The target was an alkaline shock protein from Thermotogota, possibly a single domain of it, with this sequence: MRIMLENGELEITLNALKKIVYFATLESYGTVGLGDSRSFFERIFGGDRGIKIEELEDSSLNVDVYIEVEYGVNIREVAKNIADNVAHKLKTLAGCEKLNITVHVVGIR

The site was mostly helical, with aromatic and charged side chains side by side. The starting binder was a nanobody: QLQLVESGGGLVQAGGSMRLSCAASRNIAGALVGWHRQAPGKQRELVAKIERDSTDYADSVKGRFTISRDNTKNTVYLQMNSLKVEDTAVYYCAAFDFDDFDTYWGQGTQVTVSS

Numbering ran sequentially along each chain, not by an antibody scheme. The target's site included Asn15, Lys18, Lys19 and Tyr22, along with a stretch from Asp36 to Ile51 containing Arg38, Phe41, Ile44 and Phe45. All structures and binding effects were computed, and none was tested by experiment.

The first mutant, A94L, ranked lower than the starting design, which remained the parent. In the binder's CDR3, Ala94 had rested against target Phe45, whereas the leucine mutant could not be placed reliably on the target. Both side chains are hydrophobic, so the likely difficulty was size, with room beside the ring for a methyl group and little more.

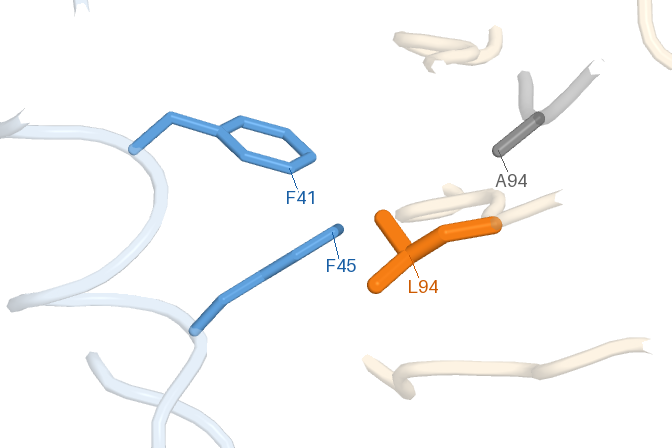
A94L beside target Phe41 and Phe45, with the old side chain in gray, the new one in orange and target residues in blue. Dashes in these pictures mark polar contacts in a single prediction; some don't hold up in repeat predictions, and the text doesn't count them.

G34A+F98W+D99P+T103V came out behind in the prediction. In the parent, binder Gly34 grazed target Phe45, Phe98 lay against target Lys19 and Tyr22, Asp99 made a backbone hydrogen bond to target Asn15, and Thr103 bonded to the backbone of target Ile44. The mutant had no dependable pose. Proline restricts the backbone and valine lacks a hydroxyl, but neither effect was isolated.

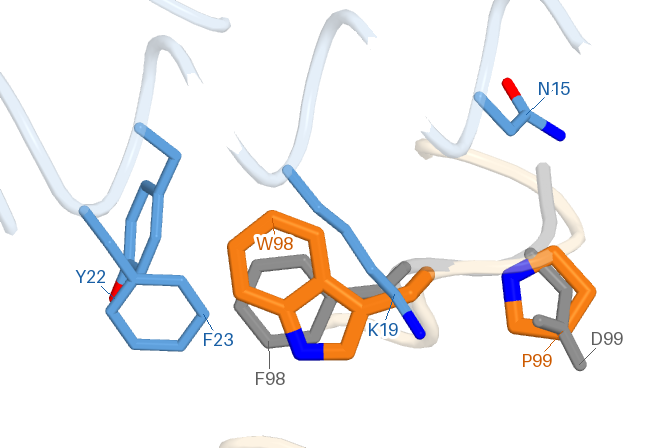
F98W and D99P laid onto the parent's pose, with target Asn15, Lys19, Tyr22 and Phe23.

Predicted affinity was lower for V33H+E51Y. Val33 in the binder's CDR1 had only brushed target Phe45, while Glu51 in CDR2 had hydrogen-bonded to target Tyr22. Exchanging that carboxylate for a bulky ring may have cost the bond, although the mutant's placement was uncertain and the histidine could also have contributed.

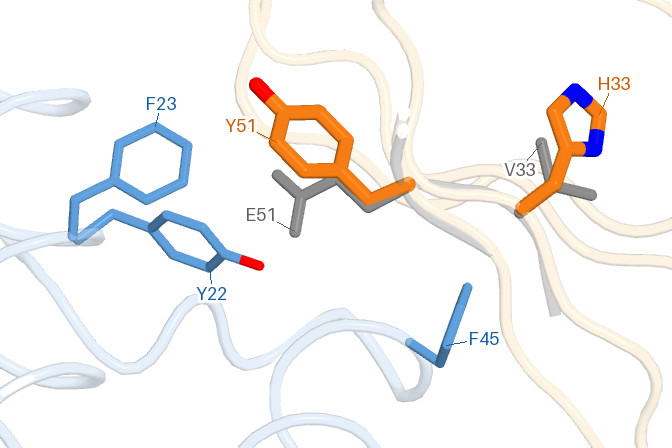
E51Y and V33H overlaid on the parent's pose, near target Tyr22, Phe23 and Phe45.

F96L ranked far higher and became the parent. Phe96 in CDR3 had packed against target Ile44, and the smaller leucine only skimmed target Ile44 and Phe45. Elsewhere, binder framework Leu46 gained contact with target Arg38 and a backbone hydrogen bond to target Glu42. The benefit therefore seemed indirect, perhaps because less bulk in CDR3 let the framework settle closer.

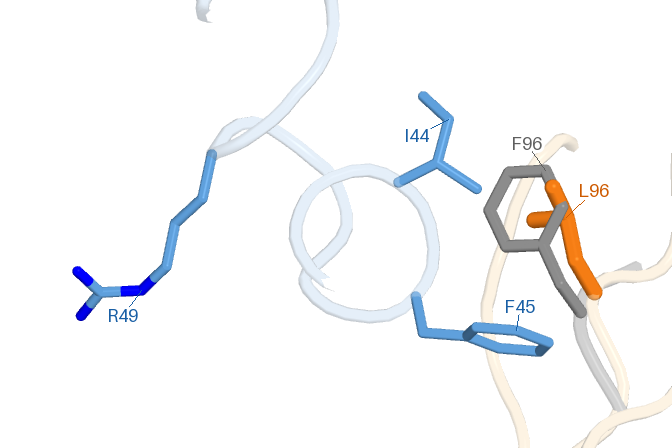
F96L with target Ile44, Phe45 and Arg49.

D56H was predicted to bind far more weakly than this new parent. Asp56 in the binder's CDR2 had sat close to target Asp36, so removing its charge might have been expected to relieve repulsion. Instead, no convincing complex emerged, and the known contacts did not explain the loss.

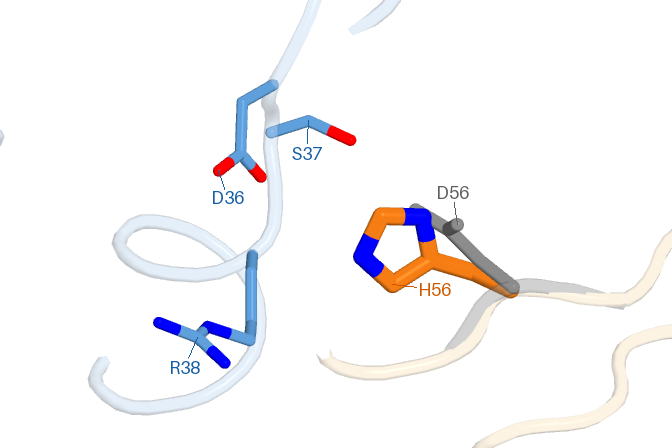
D56H laid onto the parent's pose, beside target Asp36, Ser37 and Arg38.

K49W+A94Y+L96Y+T103V ranked far worse. Binder Lys49 had leaned on target Phe41, while binder Ala94, Leu96 and Thr103 gathered around target Phe45, the threonine now bonding to its backbone. The mutant's binding mode was unresolved. Three added aromatic side chains plausibly overfilled the space around the target's own rings, and valine could not supply the hydroxyl bond.

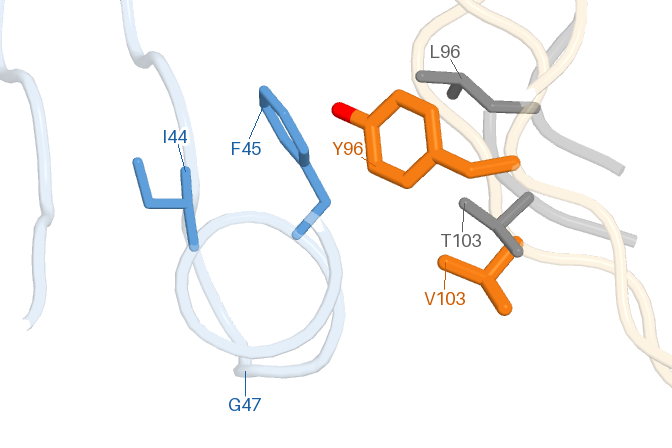
L96Y and T103V with target Ile44, Phe45 and Gly47.

With D100E+F101M, predicted affinity was much lower. In the parent's CDR3, Asp100 made only glancing contact with target Asn15, while Phe101 rested on target Lys18 and Tyr22. No trustworthy pose was obtained. Flexible methionine may have been a poor substitute for a flat ring on that surface, though the longer acid was not tested separately.

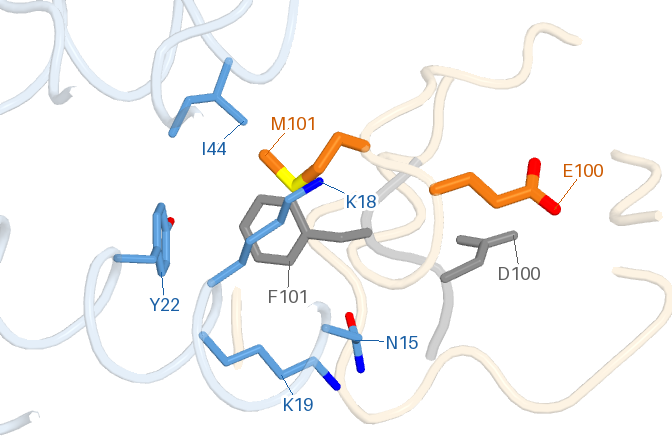
F101M and D100E with target Asn15, Lys18, Lys19, Tyr22 and Ile44.

R52W+D100S came out far behind in the prediction. Arg52 in the binder's CDR2 had no persistent contact with the target, and binder Asp100 scarcely reached target Asn15. The mutant could not be positioned with confidence, and such sparse contacts offered no explanation. An effect on loop shape was one possibility.

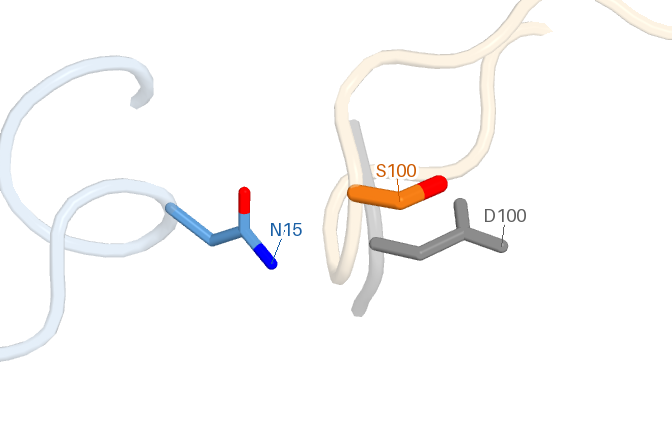
D100S overlaid on the parent's pose, next to target Asn15.

The mutant L32N+R52G+F98V+D100S ranked far lower. Leu32 in the binder's CDR1 had spanned target Phe41 and Phe45, and binder Phe98 had covered target Lys19 and Tyr22; the other two positions made little or no contact. With no reliable pose to inspect, a reasonable inference was that polar asparagine and short valine weakened both hydrophobic patches.

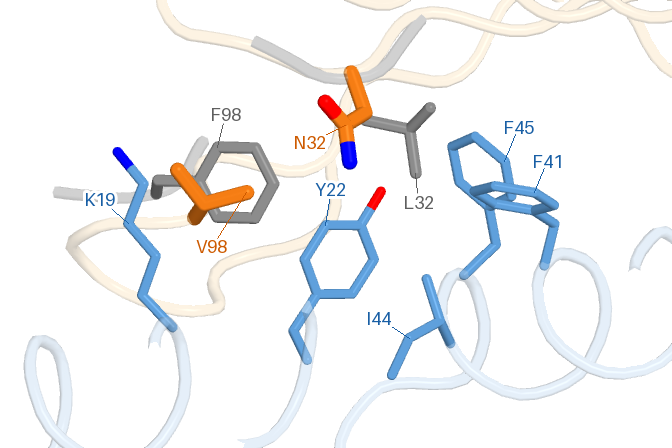
L32N and F98V laid onto the parent's pose, with target Lys19, Tyr22, Phe41, Ile44 and Phe45.

L96H was predicted to bind much more weakly. Binder Leu96 had made light contact with target Ile44 and Phe45, and the histidine mutant found no well-defined placement. A polar ring probably suited these nonpolar neighbors poorly, since burying its nitrogens without hydrogen-bond partners is costly. Even a lightly touching position could thus be selective.

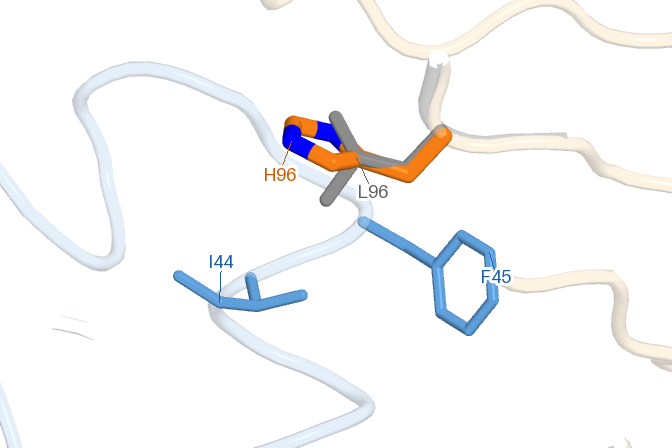
L96H overlaid on the parent's pose, beside target Ile44 and Phe45.

T103S ranked worse. Binder Thr103 had packed against target Phe45 and hydrogen-bonded to its backbone. Serine still touched that residue but bonded to the backbone of target Ile44, against which binder Leu96 now packed more firmly. Because a hydroxyl bond survived, the loss suggested that threonine's methyl group helped fill the space or orient the hydroxyl.

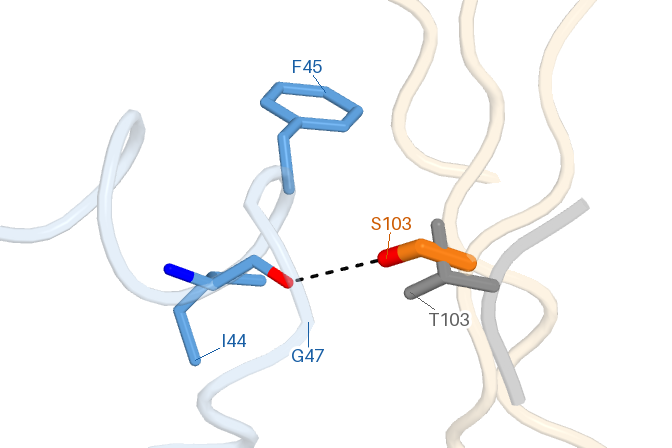
T103S with target Ile44, Phe45 and Gly47.

V33W+F101W came out ahead in the prediction, and both replacements joined F96L in the parent. Binder Trp101 kept the phenylalanine's contacts with target Lys18 and Tyr22, extended to target Asn15, Lys19 and Ile44, and hydrogen-bonded to the Asn15 backbone. An indole offers a broader face and an NH donor. Binder Trp33 only grazed target Phe45, as valine had, so position 101 was the likelier contributor, though it was not isolated.

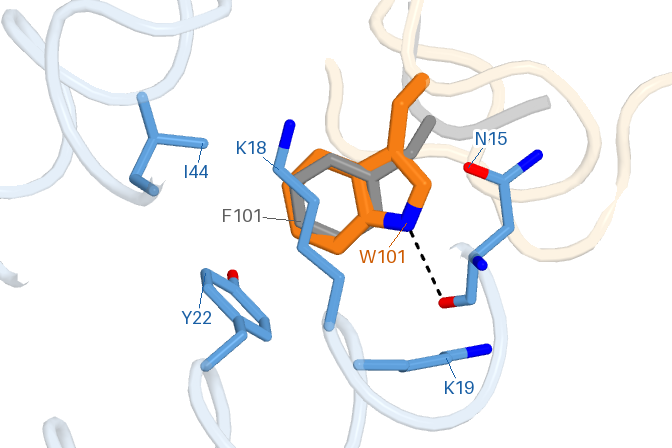
F101W with target Asn15, Lys18, Lys19, Tyr22 and Ile44.

Predicted affinity was far lower for L32G+G34A+L96Y+D99R. In the parent, binder Leu32 and Leu96 together covered target Phe41, Ile44 and Phe45, with binder Gly34 just touching Phe45 and binder Asp99 making its backbone bond to target Asn15. The mutant gave no credible complex. Glycine removed a packing side chain, tyrosine added polar bulk, and arginine brought positive charge toward a lysine-bearing helix; any of these could have hurt.

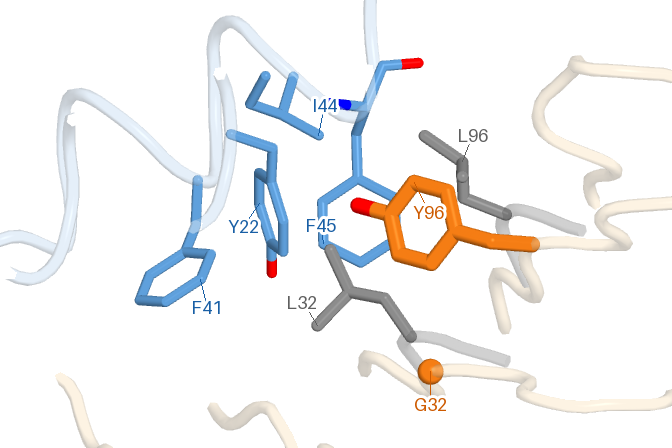
L96Y and L32G laid onto the parent's pose, with target Tyr22, Phe41, Ile44 and Phe45.

D99S+W101L ranked far below the parent. Both original CDR3 residues had hydrogen-bonded with target Asn15, and the tryptophan had spread across target Lys18, Lys19, Tyr22 and Ile44. The new contacts could not be established. Leucine probably covered too little of this surface, and losing an acid near the target's lysines may have added to the cost.

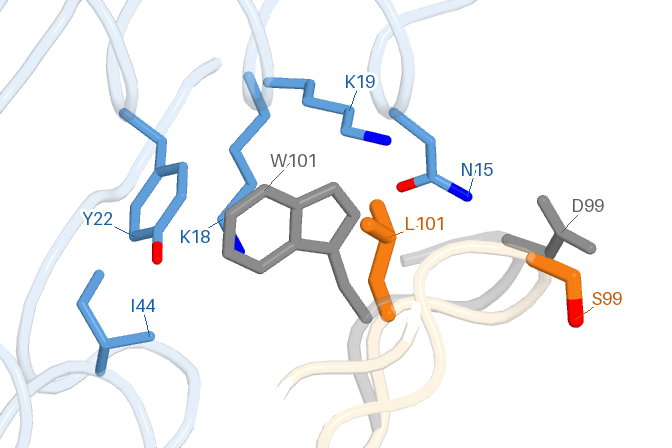
W101L and D99S overlaid on the parent's pose, with target Asn15, Lys18, Lys19, Tyr22 and Ile44.

A31L+W33V+A58Y+L96F was predicted to bind more tightly and became the parent, returning positions 33 and 96 to their starting residues. In CDR2, Ala58 had touched only target Arg38, whereas Tyr58 lay along target Asp36, Ser37 and Arg38 and hydrogen-bonded to Ser37. Target Arg38 also gained packing and a salt bridge with binder Glu45, and a backbone hydrogen bond with binder Leu46.

Binder Leu31 made no lasting contact, and binder Val33 and Phe96 touched the same residues as their predecessors. Binder Trp101 lost its contacts with target Asn15 and Tyr22. The network around the tyrosine seemed the best explanation for the gain, but the four replacements were not separated.

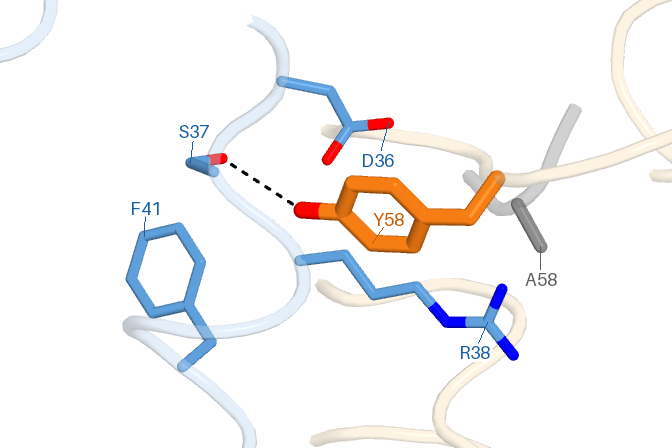
A58Y with target Asp36, Ser37, Arg38 and Phe41.

Y58A+W101F came out far behind in the prediction. Binder Ala58 had no steady hold on the target, the pose shifted, and binder Glu45 and Leu46 lost their bonds to target Arg38. Binder Phe101 kept target Lys18, Lys19 and Ile51, trading Gly47 for Tyr22 and Ile44. New salt bridges from binder Asp56 to target Arg38 and binder Asp99 to target Lys19 did not compensate. This mutant differed from the start only by A31L, so Tyr58, Trp101 or both appeared important to the parent's advantage.

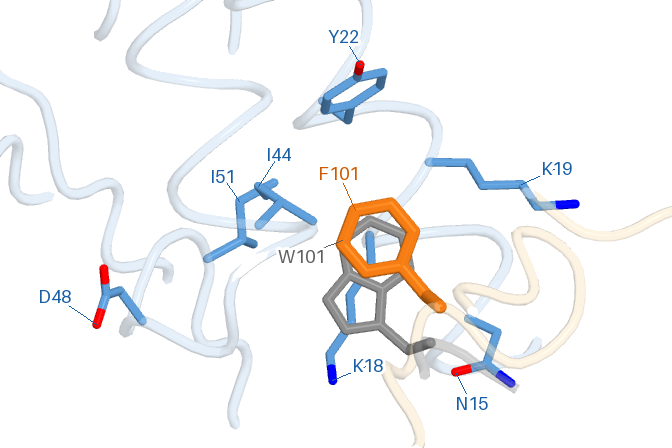
W101F with target Asn15, Lys18, Lys19, Tyr22, Ile44, Asp48 and Ile51.

T103V ranked lower and was not kept. Binder Val103 still packed against target Phe45 but lost threonine's hydrogen bond to that residue's backbone. Since the two side chains are nearly the same shape, the comparison pointed to the hydroxyl as useful.

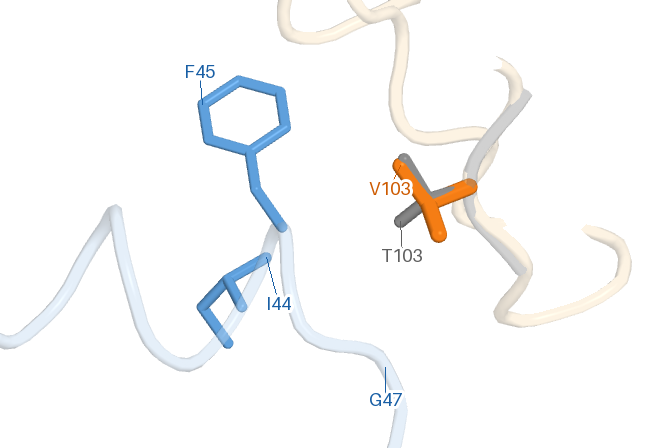
T103V with target Ile44, Phe45 and Gly47.

The best design overall carried A31L+A58Y+F101W relative to the start, ranked far higher than it, and had a confidently predicted interface: QLQLVESGGGLVQAGGSMRLSCAASRNIAGLLVGWHRQAPGKQRELVAKIERDSTDYYDSVKGRFTISRDNTKNTVYLQMNSLKVEDTAVYYCAAFDFDDWDTYWGQGTQVTVSS

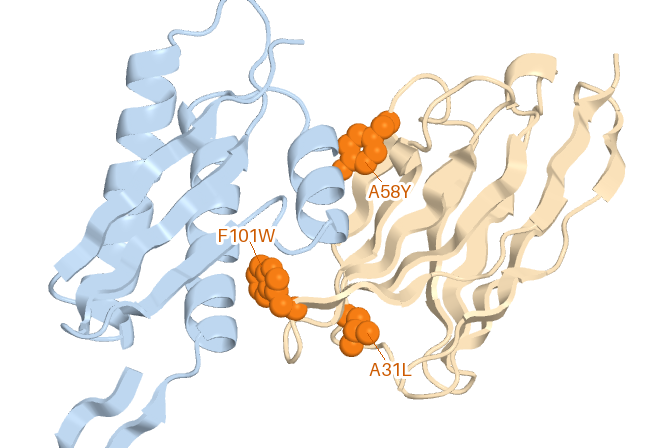
The whole final complex, with the target in pale blue, the binder in pale orange and the side chains changed by A31L+A58Y+F101W as orange spheres.

The predictions favored a close-fitting, largely hydrophobic surface around target Phe41, Ile44 and Phe45, formed by binder Leu32, His36, Leu46, Lys49, Ala94, Phe96 and Thr103. Binder position 94 did better small, and position 103 preferred threonine, apparently for both its hydroxyl and its methyl. Position 96 favored a nonpolar side chain: leucine was far ahead in the only direct comparison with phenylalanine, although the best design accommodated the ring.

On the target helix bearing Lys18, Lys19 and Tyr22, the favored designs placed aromatic residues at binder positions 98 and 101, with tryptophan at 101 in the best, and kept hydrogen bonds from binder Glu51 and Asp99. Around target Arg38, the best design combined binder Tyr58 with salt bridges from framework Glu45 and Asp59.

The predictions disfavored extra bulk at binder position 94 and histidine at 56 or 96. Mutants that shrank or made polar binder Leu32, or removed the rings at 58, 98 or 101, also ranked far lower, though those lessons came only from combined replacements.